# Nanobody mutations at the surface of a Flavobacteriales HTH protein

The target is an HTH domain-containing protein from Flavobacteriales.

Target sequence, possibly one domain of the protein: MNISKIKHFIHLIEKERTGSPQESATKIGTSERSIYLYVKCIKKELKAPVRYSRFRKTYYFSEPGNLTWEWKKKR

Starting nanobody (VHH), numbered sequentially along the chain: QVQLVETGGGLVQPGGSLKLSCAASGSISSSFRMGWYRQAPGKQRELVATMLRGVPTYSEDSVKGRFTISRDNAKNTVYLQMNSLKPEDTAVYYCNAFDVRNERLDYWGQGTQVTVSS

The predicted pose of the binder on its target:
Amino acid sequence: MNISKIKHFIHLIEKERTGSPQESATKIGTSERSIYLYVKCIKKELKAPVRYSRFRKTYYFSEPGNLTWEWKKKR
Amino acid sequence: QVQLVETGGGLVQPGGSLKLSCAASGSISSSFRMGWYRQAPGKQRELVATMLRGVPTYSEDSVKGRFTISRDNAKNTVYLQMNSLKPEDTAVYYCNAFDVRNERLDYWGQGTQVTVSS
């Protein structure tokens, strides 16, 4: 599983610009099956409430929260 | 049925401030995420900021630290405080109410023009 691709997908979810699963796969440079696996990982491992809207044709987060991917240096 | 009415747009100089208001009428449950989008000429509509159950849930990178979403539950009104405005913030700003549990319930205002120009 490619962390860079998952980060890119999460970024598109936050902007609500993923498109359908197939469009997401194209934008990320992966397979549609990988998109479903990323969604499962986001839900189960990262515990983020991702959902799909067929009306907006995008994935989105349905609850408040954020994911942090950076080491923060204390001052 | 929900109706959304935006006010507060206008012409402002770079560095200036505006506060947009979105008054909601009708039945708004706690599952509604309130949001601001903007669309500049020739560009796709983009998500600016959102709030769900009194908690800000998203803020676009280019507006972080400058724009603040807030809500007055008693007035059923959502605000967007826009500070340090830049010409690239010029757009039509739309209020949105989106039910995160029932995505068929997706309401939009008519939009308010914000123009940042010297």

Every structure and binding effect described here is a computational prediction, not a measurement.

## CDR2 and the contacts around target R56

Round 1 tests Y58D in CDR2, where the binder's tyrosine packs against target E14. The predicted binding outlook is strongly positive relative to the starting design, and the variant becomes the current lead. D58 only grazes target N66, so its contacts do not explain the gain.

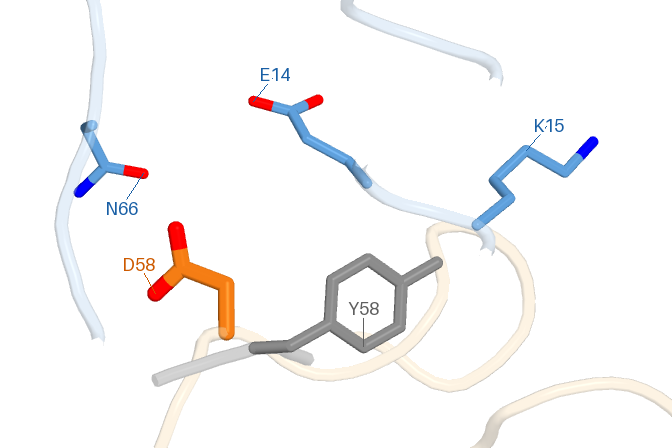
Y58D near target E14, K15 and N66, with the old side chain in gray, the new one in orange and target residues in blue. The close-ups each come from a single predicted structure, whose polar contacts are dashed; only those that persist from model to model count as bonds in the text.

Round 2 combines T57L+D106Q. T57 in CDR2 rests on target P64, and D106 in CDR3 forms a salt bridge with target R56. Relative to the current lead, predicted binding deteriorates sharply, and the pair is dropped. No reliable bound arrangement emerges. Losing the charge that pairs with target R56 is a plausible cause, but the mutations are not separated.

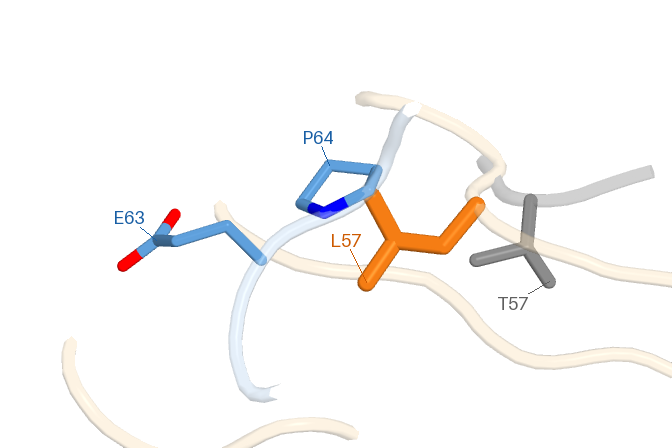
T57L beside target E63 and P64, with the variant superimposed on the earlier design's pose.

Round 3 introduces N96M+V100H in CDR3. N96 hydrogen-bonds to target R56, while V100 bonds through its backbone to target R51 and Y60 and lies against target S62. The variant is computed to be far worse than the current lead and is set aside. Its placement on the target is uncertain. Methionine lacks the polar amide of asparagine, and histidine is bulkier than valine, so either could be responsible.

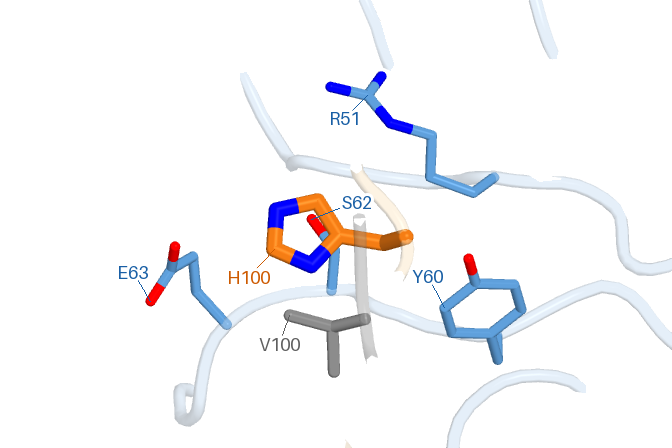
V100H with target R51, Y60, S62 and E63.

## CDR2 against target E63 and P64

Round 4 tests T57F alone, replacing the threonine that touches target P64. Given this mutation, the variant is expected to surpass the current lead, and it takes over that role. F57 packs against both E63 and P64 of the target. Aromatic faces sit well on proline rings, and the broader side chain probably covers more of this loop.

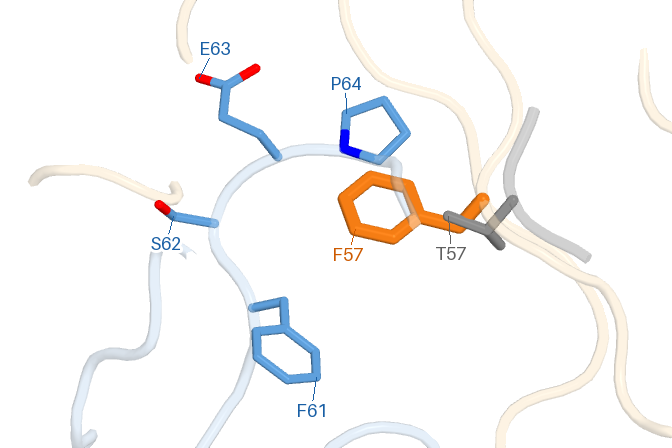
T57F with target F61, S62, E63 and P64.

Round 5 pairs F57I+R104F. F57 covers target E63 and P64, and R104 in CDR3 lies against target F55. Under these mutations, predicted affinity falls steeply, so neither is kept. I57 retains only target P64, and F104 finds no stable partner. Binder E46 gains a salt bridge with target R17, and binder E103 gains hydrogen bonds to target S53 and the R54 backbone. These apparently fail to offset the packing lost at the mutated sites.

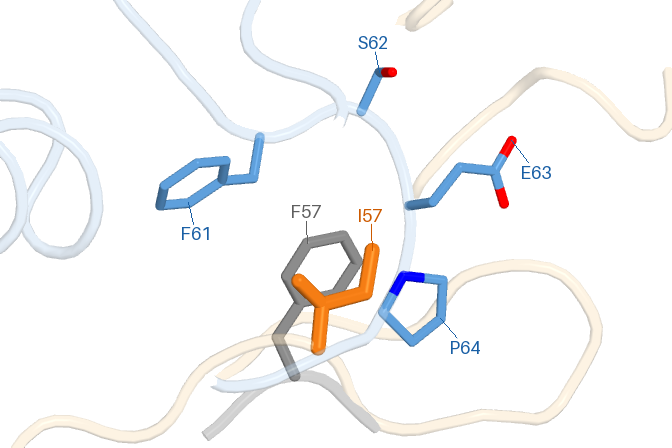
F57I with target F61, S62, E63 and P64.

Round 6 makes L52F+P56A in CDR2, where L52 packs on target E63 and P64 and P56 only brushes target P64. The modelled outlook is strongly negative, and the current lead stands.

Both new residues keep the same partners, but other contacts shift. Binder R53 loses its salt bridge with target E63, and the backbones of binder V100 and R101 lose their bonds to target Y60 and R51, respectively. New contacts form with target K15, Y60 and F61. A larger residue at 52 or a more flexible backbone at 56 may displace the binder.

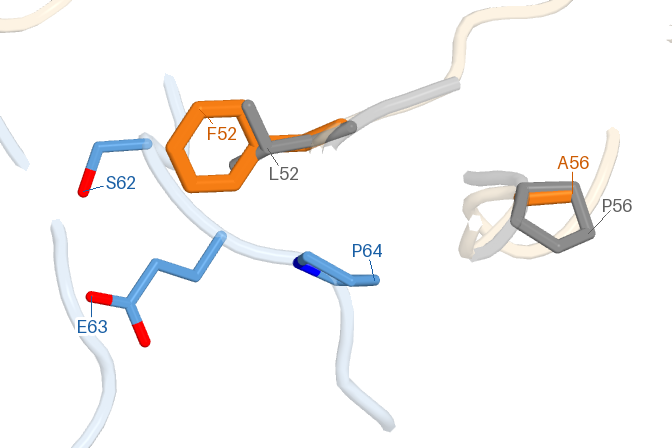
L52F+P56A with target S62, E63 and P64.

## CDR3 along target residues 51 to 62

Round 7 examines F98Q+E103Y. F98 packs against target R56 and Y60, while E103 forms a salt bridge with target R51 and touches target S53 and F55. Predicted binding weakens greatly relative to the current lead, and the variant is discarded. It has no dependable pose. The pair removes both an aromatic contact and a charge pair, and either loss could matter.

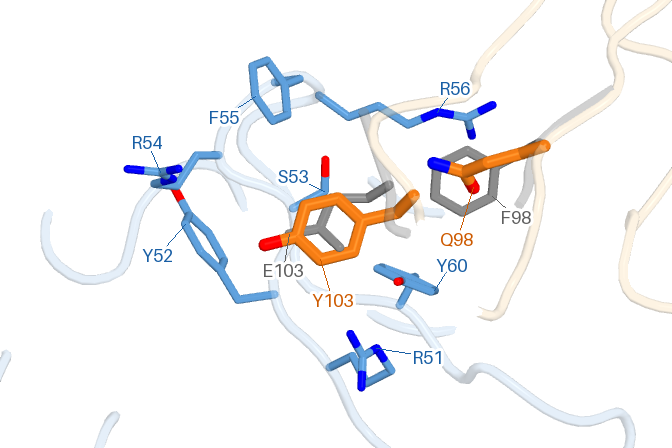
F98Q+E103Y, overlaid on the earlier design's pose, with target R51 through R56 and Y60.

Round 8 tests V100F+R104E, changing the valine that bonds through its backbone to target R51 and Y60 and the arginine that rests on target F55. The comparison with the current lead is predicted to be much worse, and neither mutation is retained.

F100 packs on target R51, Y60 and S62, but the backbone hydrogen bonds from positions 100 and 101 disappear. E104 still touches target F55, and binder E103 gains contact with target Y60. The ring at 100 may push the CDR3 backbone away, although the charge reversal at 104 could also contribute.

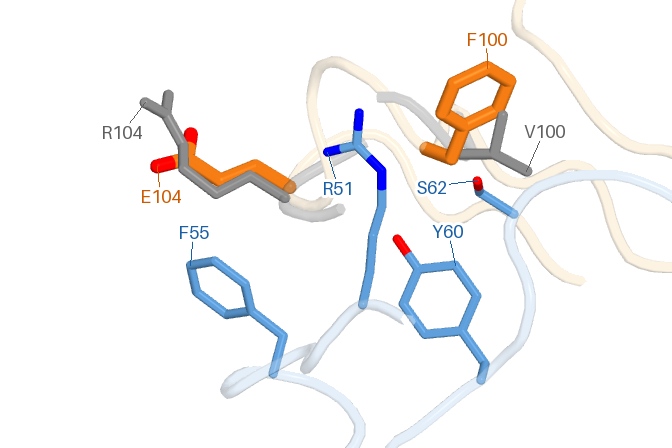
V100F+R104E with target R51, F55, Y60 and S62.

Round 9 combines R101Y+E103D. R101 makes a backbone hydrogen bond to target R51, and E103 pairs with that arginine while packing on target S53 and F55. The variant is expected to outperform the current lead and replaces it.

Y101 keeps the backbone bond, packs against target R51 and S62, and hydrogen-bonds to target E63. D103 gives up the salt bridge but keeps its packing and bonds to target S53 and the R54 backbone. Tyrosine offers a flat face and a hydroxyl, while the shorter acid seems to suit the nearby hydrogen-bond donors. The gain cannot be assigned to either mutation alone.

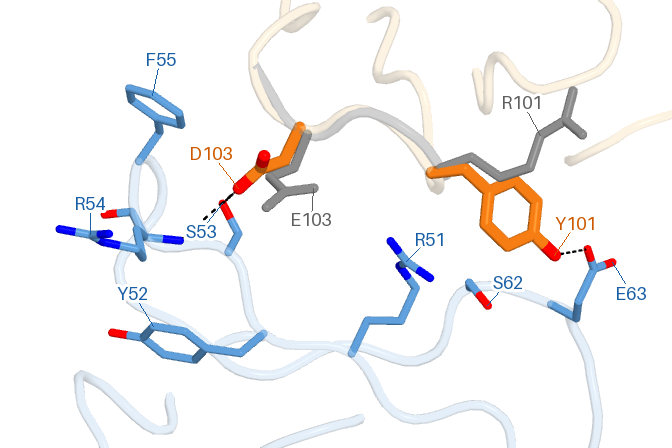
R101Y+E103D with target R51 through F55, S62 and E63.

Round 10 tests V100Y at the valine that touches target S62 and bonds to target R51 and Y60. Modelled affinity drops substantially, and valine stays. The complex is not reliably placed. This single mutation suggests that there is little room for a ring at position 100, consistent with the histidine and phenylalanine variants.

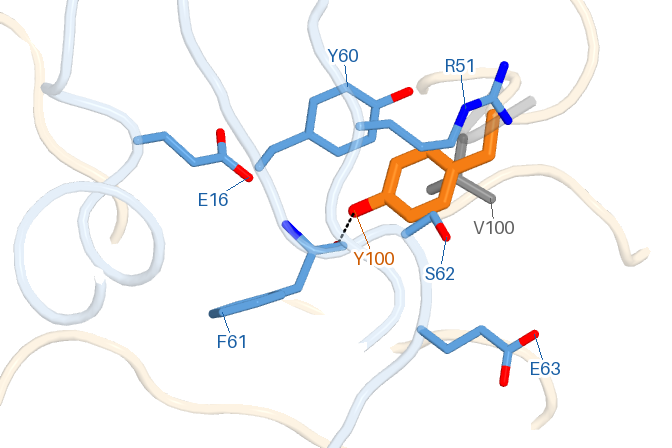
V100Y with target E16, R51 and Y60 through E63.

## The target loops around F55 and P64

Round 11 applies F57T, returning the residue that covers target E63 and P64 to its starting identity. The predicted outlook is negative, so F57 is retained. T57 reaches only target P64, and binder Y101 loses its packing on target S62. The result mirrors round 4 and suggests that the ring also helps seat CDR3.

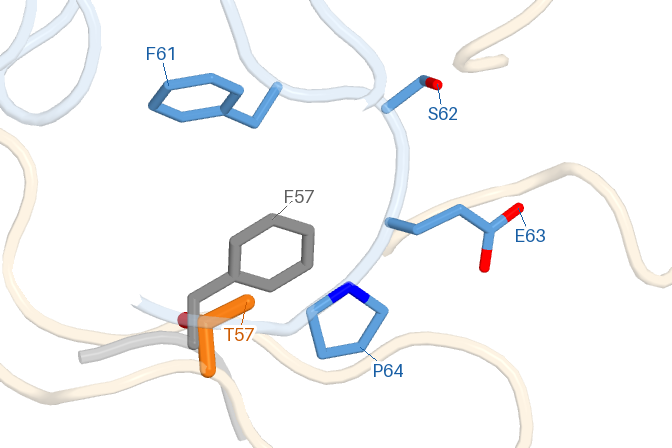
F57T with target F61, S62, E63 and P64.

Round 12 introduces D103F. The aspartate hydrogen-bonds to target S53 and the R54 backbone and packs on target S53 and F55. Against the current lead, computed binding deteriorates severely, and the mutation is dropped. No convincing pose is found. Phenylalanine cannot replace those hydrogen bonds, and its bulk may fit poorly, as may that of the earlier tyrosine.

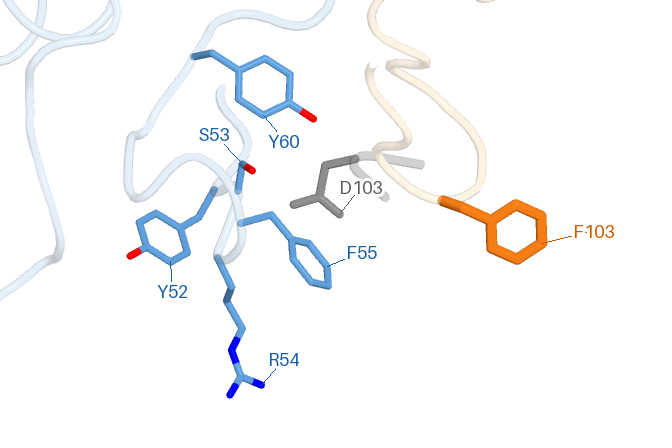
D103F, superimposed on the earlier design's pose, with target Y52 through F55 and Y60.

Round 13 pairs P56F+D106N. Binder P56 lightly contacts target P64, and D106 forms the salt bridge with target R56. The variant is predicted to be far worse than the current lead and is not carried forward. Its binding geometry is unresolved. Asparagine preserves the size of aspartate but removes its charge, while replacing the proline may reshape CDR2.

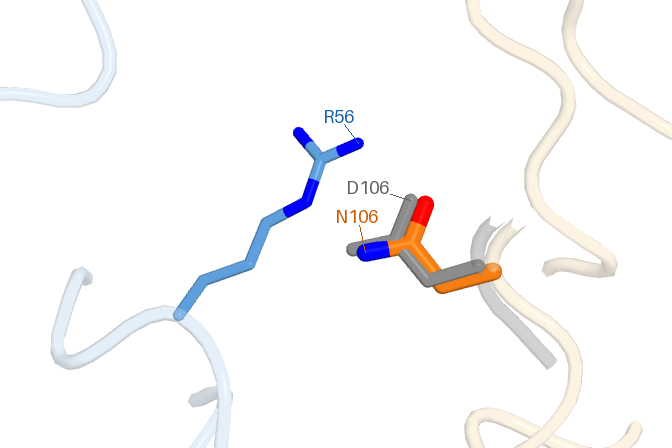
D106N beside target R56, with the variant overlaid on the earlier design's pose.

Round 14 tests L52I+D106N, altering the leucine on target E63 and P64 and the aspartate paired with target R56. The variant is expected to fall well short of the current lead, which remains in place. Again no reliable pose emerges. Every variant that neutralizes D106 behaves this way, which points to the salt bridge, although each also carries another mutation.

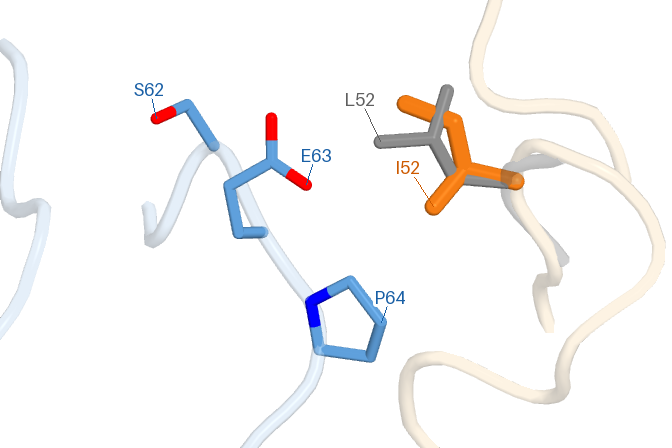
L52I, superimposed on the earlier design's pose, with target S62, E63 and P64.

## Side-chain packing in CDR2 and CDR3

Round 15 isolates F98Q, replacing the ring that lies against target R56 and Y60. Predicted affinity moves sharply downward, and F98 is kept. Q98 touches and hydrogen-bonds to target R56 but no longer reaches target Y60. Binder Y101 and D103 lose their packing on target S62 and F55, respectively, while binder E46 gains a salt bridge with target R17. The ring probably supports the fit of CDR3 as a whole.

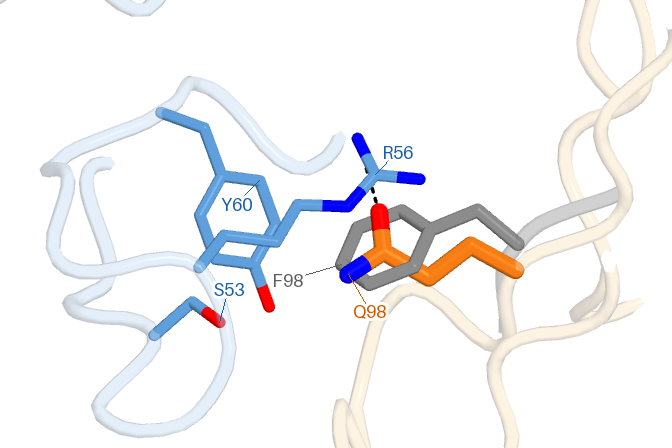
F98Q with target S53, R56 and Y60.

Round 16 tests F57H at the ring covering target E63 and P64. The computed outlook is unfavorable, and the current lead is unchanged. H57 packs on target P64 and bonds to the backbone of target G65, but it loses target E63, and binder Y101 again loses target S62. A smaller, more polar ring apparently covers this loop less well than phenylalanine.

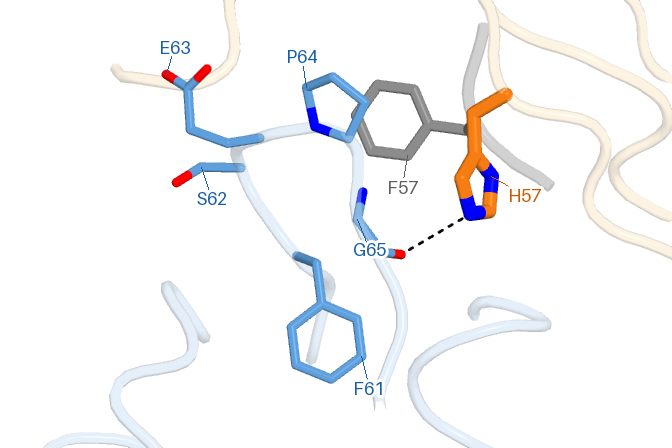
F57H with target F61 through G65.

Round 17 makes L52N, exchanging the leucine that packs on target E63 and P64. Relative to the current lead, predicted binding declines markedly, and leucine is retained. N52 touches target P64 and bonds to the backbone of target S62, but neither it nor binder F57 packs on target E63. Binder E46 gains a salt bridge with target R17, and binder S59 and E60 gain polar contacts with target K15. These additions seem a poor substitute for close nonpolar packing on the loop.

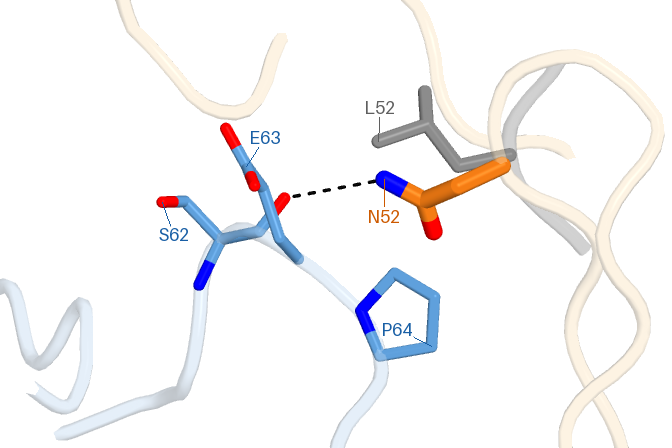
L52N with target S62, E63 and P64.

Round 18 introduces V100W at the valine that lies against target S62 and bonds to target R51 and Y60. The modelled result is much worse than the current lead, and the mutation is set aside. The variant has no well-defined pose. Like the other rings at this position, tryptophan probably crowds a site where the backbone must approach closely.

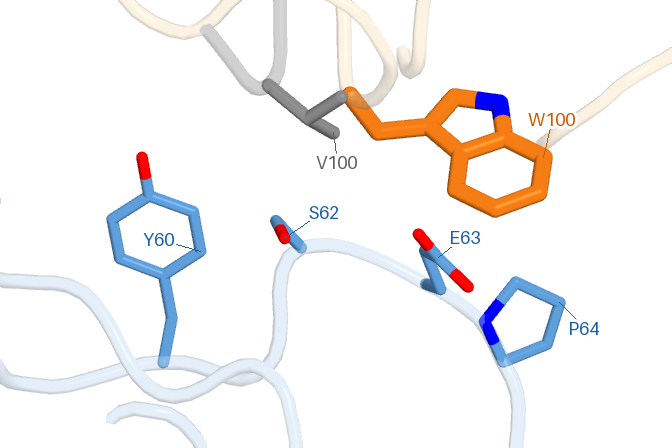
V100W with target Y60, S62, E63 and P64.

Round 19 tests R104K at the arginine resting on target F55. The variant is expected to roughly equal the current lead, which keeps R104. Lysine preserves the contact, suggesting that either long, positively charged side chain can lie against this ring.

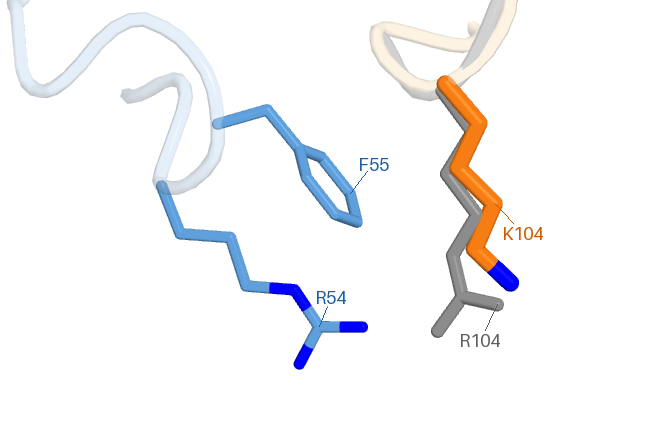
R104K with target R54 and F55.

## The overall design

The best design is the round 9 variant, which carries T57F+Y58D+R101Y+E103D. It is predicted to bind far better than the starting nanobody, with a confidently modelled interface.

Final sequence: QVQLVETGGGLVQPGGSLKLSCAASGSISSSFRMGWYRQAPGKQRELVATMLRGVPFDSEDSVKGRFTISRDNAKNTVYLQMNSLKPEDTAVYYCNAFDVYNDRLDYWGQGTQVTVSS

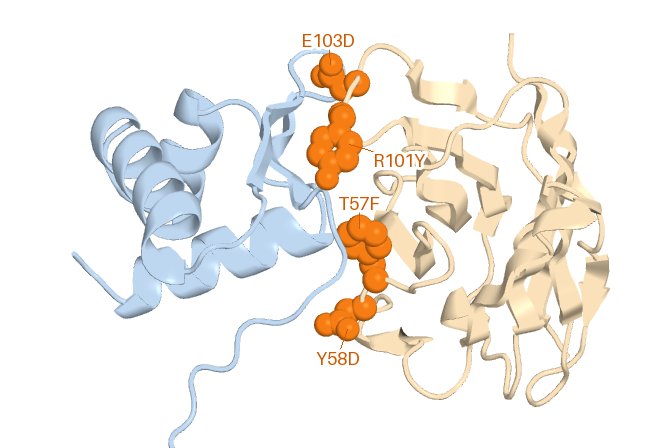
The whole final complex, with the target in pale blue, the binder in pale orange and the side chains that differ from the start as orange spheres.

## What the target favors

On the target's E63 and P64 loop, the predictions favor nonpolar packing from leucine at binder position 52 and phenylalanine at 57, alongside the salt bridge from binder R53. Smaller or more polar residues fare worse there. Aspartate is strongly preferred to tyrosine at binder position 58, for reasons the contacts leave unclear.

In CDR3, the predictions favor phenylalanine at 98 against target R56 and Y60, and compact valine at 100, whose backbone bonds to target R51 and Y60. Binder Y101 and D103 are favored as a pair, and position 104 accepts arginine or lysine against target F55. Binder D106 and N96 appear worth preserving around target R56, although that evidence comes only from paired mutations. Binder R33, Y37 and L47 meet target E16 and remain untested.

The changes to avoid are aromatic residues at binder positions 100 and 103, loss of the ring at 98 and, less certainly, neutralizing 106. In these predictions, extra polar contacts elsewhere do not make up for disturbed packing or lost backbone hydrogen bonds.